Student: The target is a bacterial transcriptional regulator, and its site mixes greasy helical surfaces with charged side chains and a loop at the end of the chain. How does an 80-residue minibinder cover the nonpolar parts while satisfying the polar ones?

Target sequence: MDQVEIFKALSNKTRLQILAWLKEPAVNFPEQPAGADFETVGVCVGQIQLKSGLSQSTISEYLSILQRAELISSTRIGQWTYYKRNKEGLEKLSEIINTAL

Starting binder: MSKLEKELKKYNKKIRKAIKEILDEMGSDYKKNKKDIKEILKNTKEALKEAKDDKELYEILIKMLKIAKIVLKILDKKIN

This is the structural model for those sequences.
């Protein structure tokens, strides 16, 4: 993944808010059913949309941008898609930045 | 040498590559691109305040701020 995609992903206030919400999902979102805990799968896309107040197409686009930048990852269970921060992706980016600059 | 090449010589190889990739992605509507980069700079500065306790994101945003400032400087020169 290159700097252009990271730059684009981080150049939007709402996408940064989504990242912040996903850092502490239990603080930001209602409890999810058994088998869909926040640490394993993350937050249901419907709840992210609800908190953001954005249309389904806009939130889907924003989550796709964040996922392509490797800042979040998704898990699908049945019809439901869940997103969480990608700790490994963030660690790789932090390492690259410390080495490059 | 072009204005772009003269400006890029001030920076190391990795920064030059990143700036070239950003400029290629944005295209040639320099007035629109300048407006977009100014908004990105504003959002990145605000994000740094929000990310102060998120070390990994903070360090990424610092690098992005540096790059965005350079891109804006280049876009200012292309308009004039």

Tutor: All structures and binding effects here are computed, not measured. Initially, binder Ile22, Ile40, Met64 and Ala68, spread over three helices, gather around target Phe7. Binder Ile60 lies against target Leu93 and Ile97, and binder Asp54 forms a salt bridge with target Arg85.

Student: Which binds more tightly, the starting binder or its Met26Gln + Ala47Leu + Ile67Leu mutant?

Tutor: The starting binder, by prediction, so it remains the working design. Its Ala47 touches target Leu16, while its Met26 and Ile67 have no steady partners. The mutant cannot be placed reliably, so contacts don't identify a culprit.

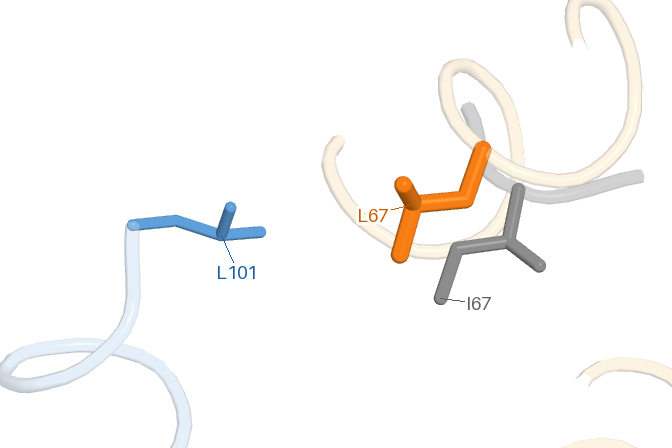
Ile67Leu overlaid on the earlier pose near target Leu101, with the old side chain gray, the new one orange and target residues blue. In every panel, a dashed line is a polar contact in that particular model; only those that persist from model to model count as bonds in the text.

Student: Imagine Ile22Val + Asp54Lys + Glu56Leu. How would affinity compare?

Tutor: Predicted affinity is lower. Binder Ile22 normally meets target Val4 and Phe7, and binder Glu56 meets target Leu90 and Glu91. The new pose is uncertain, but binder Lys54 could repel target Arg85 where aspartate attracts it.

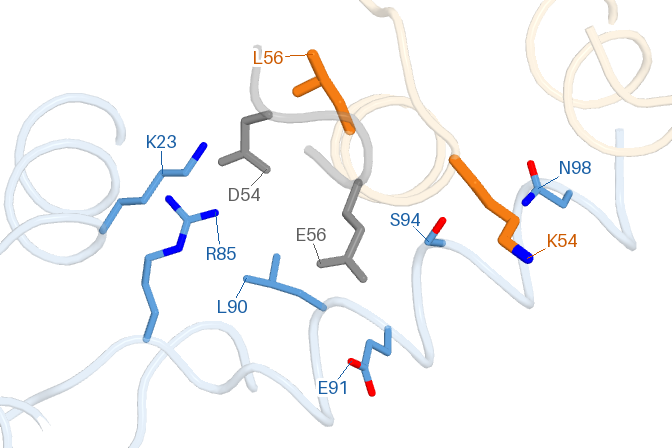
Glu56Leu and Asp54Lys overlaid on the earlier pose, with target Lys23, Arg85, Leu90 and Glu91.

Student: Should I worry that Asp36Glu + Lys63Gly + Ala68Leu might wreck binding?

Tutor: No, it is predicted to enhance binding, and becomes the working design. On binder helix 2, the longer Glu36 reaches a salt bridge with target Lys8. On helix 3, Leu68 offers target Phe7 more nonpolar surface, while Gly63 gives up most of lysine's contact with target Ile97 and Leu101. Binder Asn43 also loses a hydrogen bond to the target's Ser11 backbone. No single mutation can take the credit.

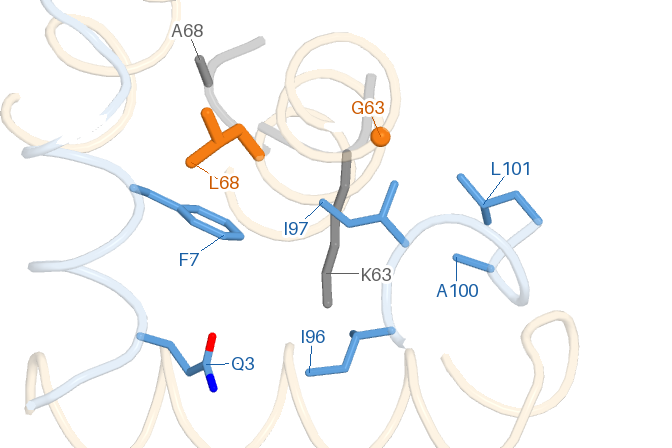
Lys63Gly and Ala68Leu with target Phe7, Ile97 and Leu101.

Student: Does Tyr11Lys gain or lose affinity?

Tutor: It gains predicted affinity and is kept. Tyr11, on binder helix 1, has no lasting contact, whereas Lys11 rests against target Thr99, as binder Lys14 now does. A flexible side chain may let this helix settle against the target's terminal loop.

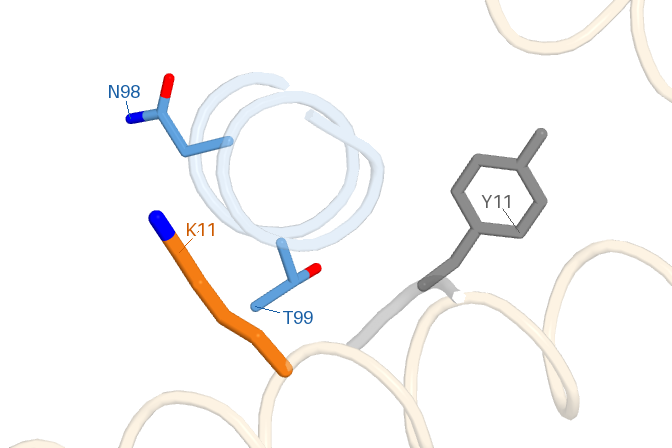
Tyr11Lys with target Asn98 and Thr99, the old binder overlaid on the new pose.

Student: Which holds tighter, Lys66Glu or the working design?

Tutor: Lys66Glu is predicted to, and it carries forward. Yet this helix 3 position stops touching target Leu101, and binder Ile15 leaves target Ala100. The contacts don't explain the gain; charge balance in a lysine-rich binder is one possibility.

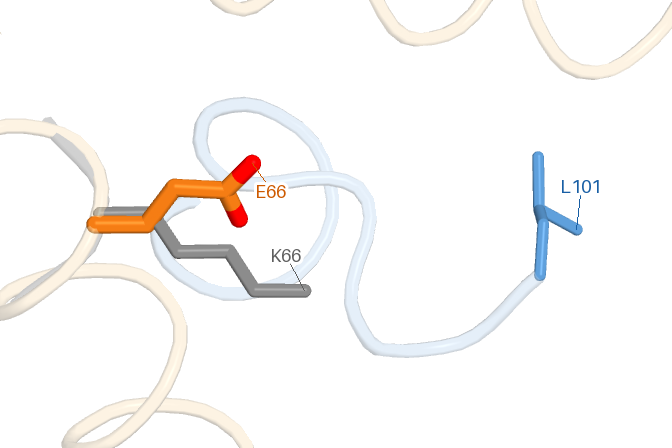
Lys66Glu with target Leu101.

Student: Suppose the only changes are Glu36Trp + Leu57Tyr + Met64Lys. What happens to affinity?

Tutor: It is computed to be far lower, with no dependable pose. Tryptophan cannot keep binder Glu36's salt bridge to target Lys8. Binder Leu57 sits against target Leu16 and Leu19, where tyrosine may be too bulky. Binder Met64 covers target Phe7 and Leu10, where lysine would probably bury a charge.

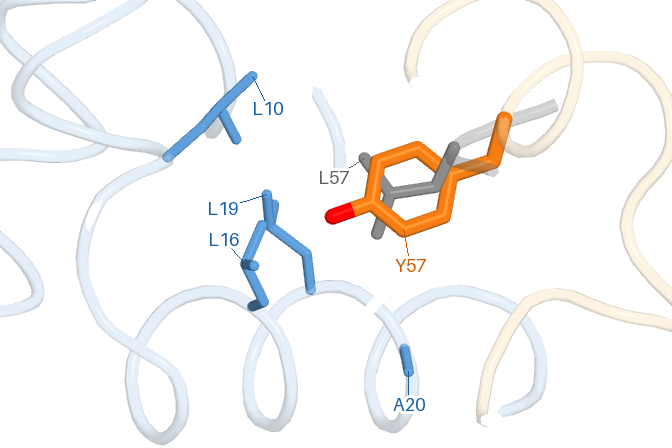
Leu57Tyr with target Leu10, Leu16, Leu19 and Ala20.

Student: Is Ile15His + Met26Gln + Ala47Leu a threat to binding?

Tutor: No, predicted binding improves, and all three are kept. Binder Ile15 only grazes target Ile97, but His15 hydrogen-bonds to its backbone. Backbone hydrogen bonds also appear from binder Lys14 to target Thr99 and Ala100, and from binder Lys17 to Thr99. Binder Leu47 spreads over target Ser11, Asn12 and Lys13, where alanine meets Lys13 and Leu16, while binder Gln26 largely withdraws from target Val4. The new backbone bonding plausibly helps, though no mutation is isolated.

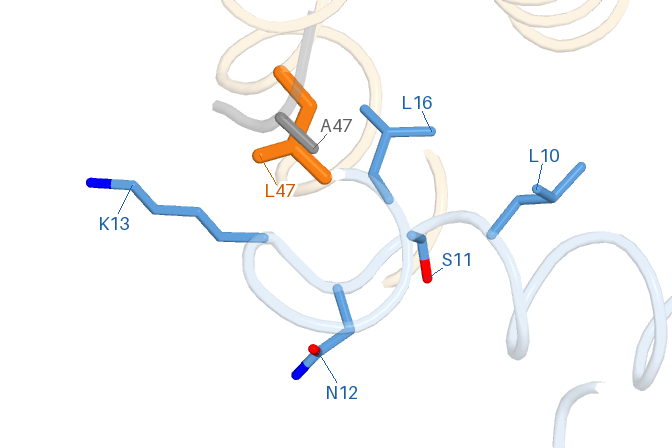
Ala47Leu with target Ser11, Asn12, Lys13 and Leu16.

Student: Tell me whether Lys9Leu gains or loses affinity.

Tutor: It loses a great deal in the prediction. Lys9, on binder helix 1, has no regular target partner and the mutant has no trustworthy pose, so contacts leave this unexplained.

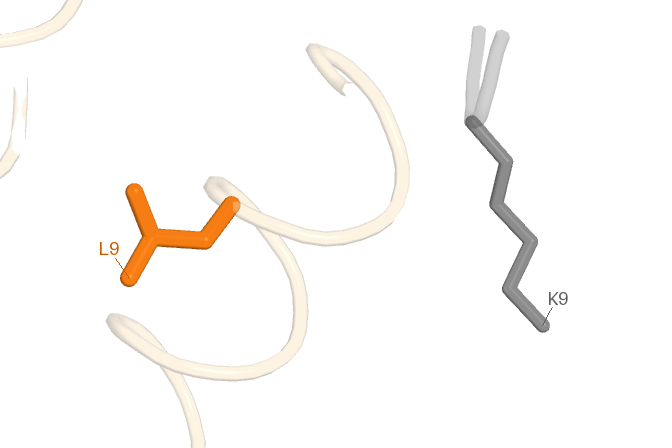
Lys9Leu overlaid on the earlier pose, with no target residue close enough to draw.

Student: Compare Ile67Leu alone with the working design. Which binds more tightly?

Tutor: The working design, by a wide predicted margin. Ile67, on binder helix 3, touches target Phe7 and Ile97; leucine keeps Phe7 but trades Ile97 for Ala100. Binder Lys14 and His15 lose their hydrogen bonds to the target backbone, and new contacts, including a salt bridge from binder Glu50 to target Lys13, don't compensate. Isoleucine's branching may help position the target's tail.

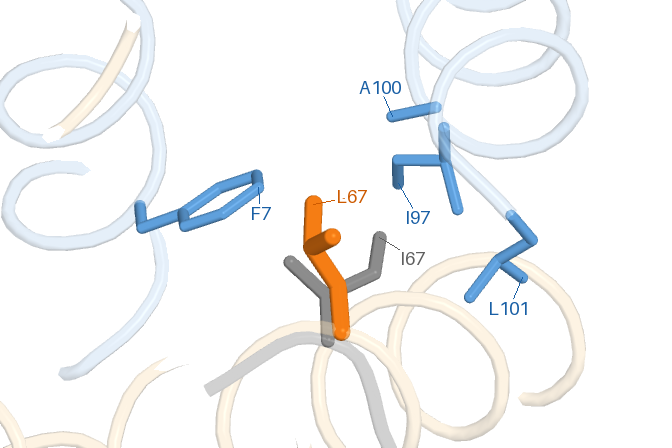
Ile67Leu with target Phe7, Ile97, Ala100 and Leu101.

Student: Picture Leu72Tyr. How would its affinity compare?

Tutor: It is expected to be lower. Neither side chain at this helix 3 position steadily touches the target, but binder Lys14 and Lys17 lose their backbone bonds to the tail. The larger ring may act indirectly, by shifting the binder's helices.

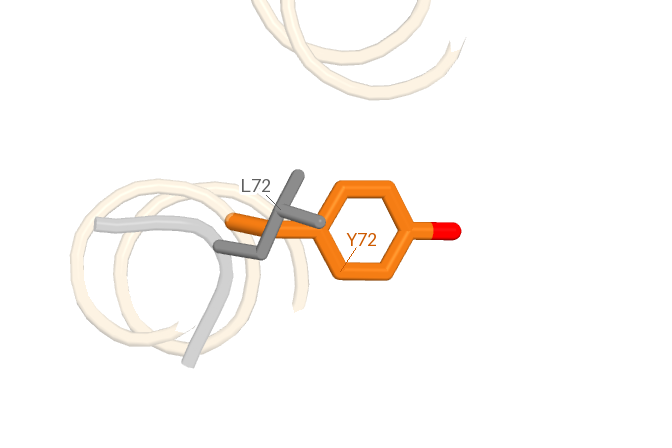
Leu72Tyr, with no target residue close enough to draw.

Student: I'm worried about His15Gln + Leu47Ala + Leu68Ala. Should I be?

Tutor: Yes, binding is predicted to worsen greatly, and no clear pose emerges. The alanines shrink the binder surfaces facing target Phe7 and Ser11 through Lys13, and glutamine may not reproduce binder His15's bond to target Ile97. Any of these could contribute.

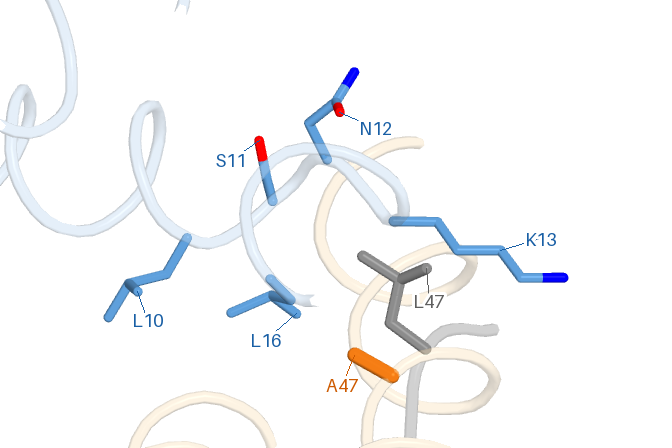
Leu47Ala with target Ser11, Asn12, Lys13 and Leu16.

Student: Does affinity rise or fall with His15Ser + Glu50Ser + Lys55Arg?

Tutor: Modelled affinity falls sharply. Binder Ser15 bonds to the target backbone at Ala100 instead of Ile97, and binder Lys14 and Lys17 lose their backbone bonds. Binder Ser50 retains little contact with target Lys13, while position 55 still only brushes target Lys23. Binder Glu66 and Ile67 pick up contacts with the tail, suggesting that it settles into a less favorable arrangement.

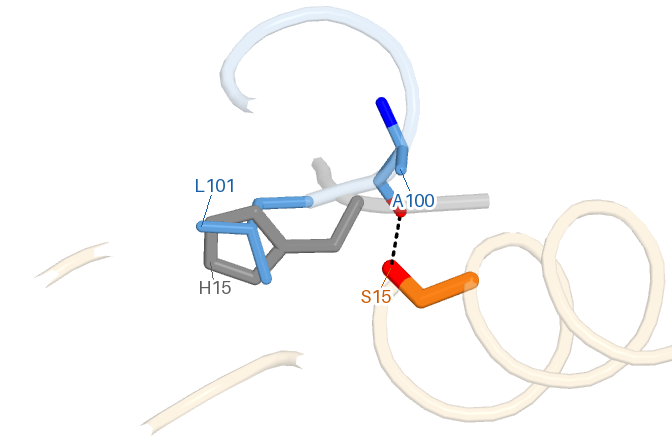
His15Ser with target Ala100 and Leu101, the old binder overlaid on the new pose.

Student: Which binds better, Lys55Asp or the working design?

Tutor: Neither; their predicted binding is about equal, so Lys55 stays. An acid might attract target Lys23, but either residue at this helix 3 position hardly reaches it. Binder Lys14 loses its backbone bond to target Ala100 without evident cost.

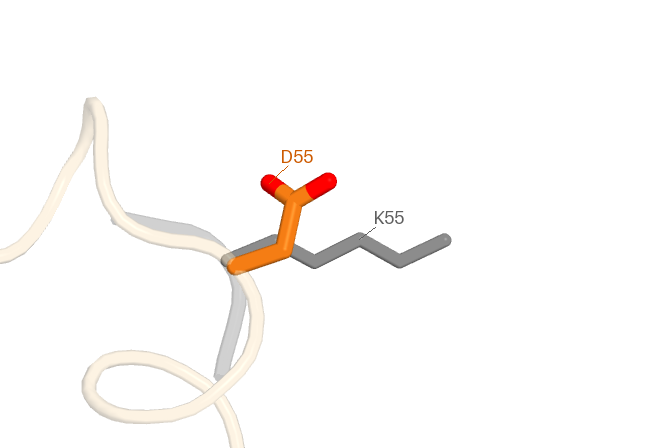
Lys55Asp, with no target residue close enough to draw.

Student: Imagine just Ile74Val. Where would affinity stand?

Tutor: Far lower, by prediction. Neither residue at this helix 3 position has a steady target contact. Binder Glu36 loses touch with target Val4, and binder Leu57 with target Ala20, but that hardly explains so large a drop.

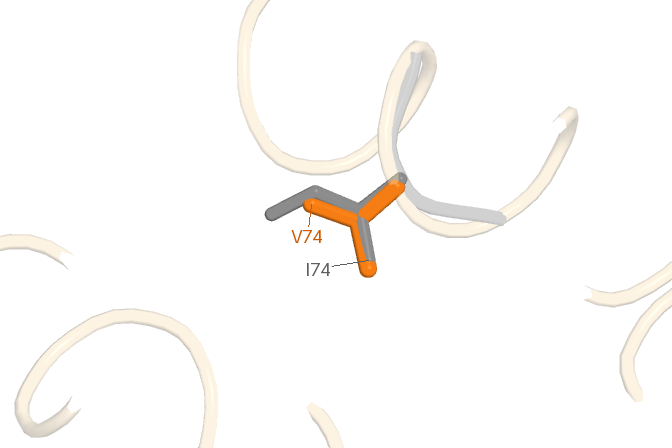
Ile74Val, with no target residue close enough to draw.

Student: Could Lys13Pro + His15Asp + Gly63Lys in the binder wreck binding?

Tutor: Yes, predicted binding is much worse, and the pose is unresolved. Binder Lys13 only skims target Thr99 and Ala100, but proline could distort helix 1 beside the backbone bonds. Aspartate may fail to replace His15's hydrogen bond to target Ile97, and lysine could crowd that same residue, which binder Gly63 scarcely meets.

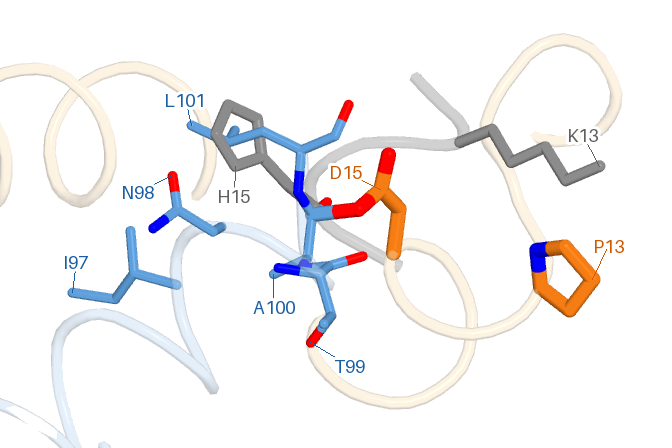
His15Asp and Lys13Pro with target Ile97 through Leu101.

Student: Is Ile40Met + Asp54Met + Leu57Phe a gain or a loss?

Tutor: A large predicted loss, with no reliable placement. Methionine cannot keep the salt bridges from Asp54, in the binder's loop, to target Lys23 and Arg85. Binder Ile40 fits against target Phe7 and Lys8, and binder Leu57 against target Leu19, Ala20 and Arg85, so altered shapes may also hurt.

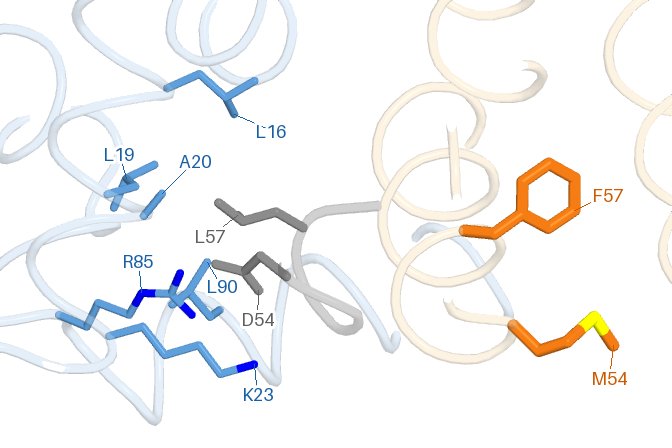
Leu57Phe and Asp54Met overlaid on the earlier pose, with target Leu19, Ala20, Lys23 and Arg85.

Student: Which design comes out best overall?

Tutor: The one carrying Tyr11Lys + Ile15His + Met26Gln + Asp36Glu + Ala47Leu + Lys63Gly + Lys66Glu + Ala68Leu. It is predicted to bind far better than the start, with a confidently modelled interface.

Final binder: MSKLEKELKKKNKKHRKAIKEILDEQGSDYKKNKKEIKEILKNTKELLKEAKDDKELYEILIGMLEILKIVLKILDKKIN

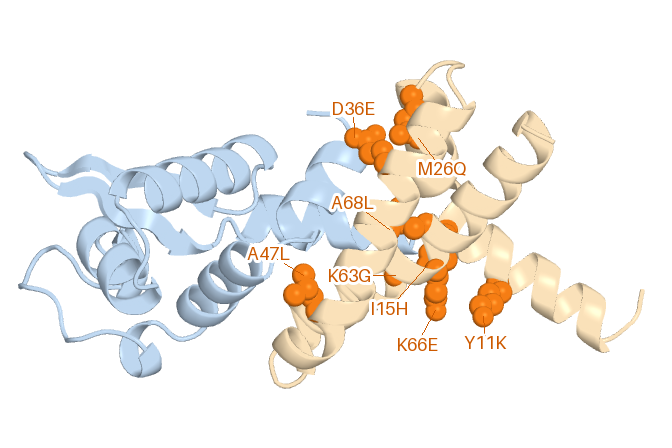
The final complex, with the target pale blue, the binder pale orange and side chains that differ from the start as orange spheres.

Student: So what does this target want from a binder?

Tutor: The predictions favor a nonpolar core, with binder Ile22, Ile40, Met64, Ile67 and Leu68 around target Phe7. Beside it, binder Leu57, Ile60 and Leu61 cover target Leu19, Leu93 and Leu16 respectively, and binder Leu47 lies over target Ser11 through Lys13. They also favor an acid at binder position 54, facing target Lys23 and Arg85, and hydrogen bonds to the backbone of the target's tail, through binder His15 and the backbones of Lys14 and Lys17.

Most of those preferences rest on modelled contacts and grouped mutations. Single mutations support binder Lys11, Glu66 and isoleucine over leucine at 67. The predictions suggest avoiding charge in the core, aromatic bulk at 57 and proline in helix 1, though none is tested alone. They also caution against treating residues outside the interface as free to change: binder Lys9, Leu72 and Ile74 make no steady target contact, yet the replacement tried at each lowers predicted affinity.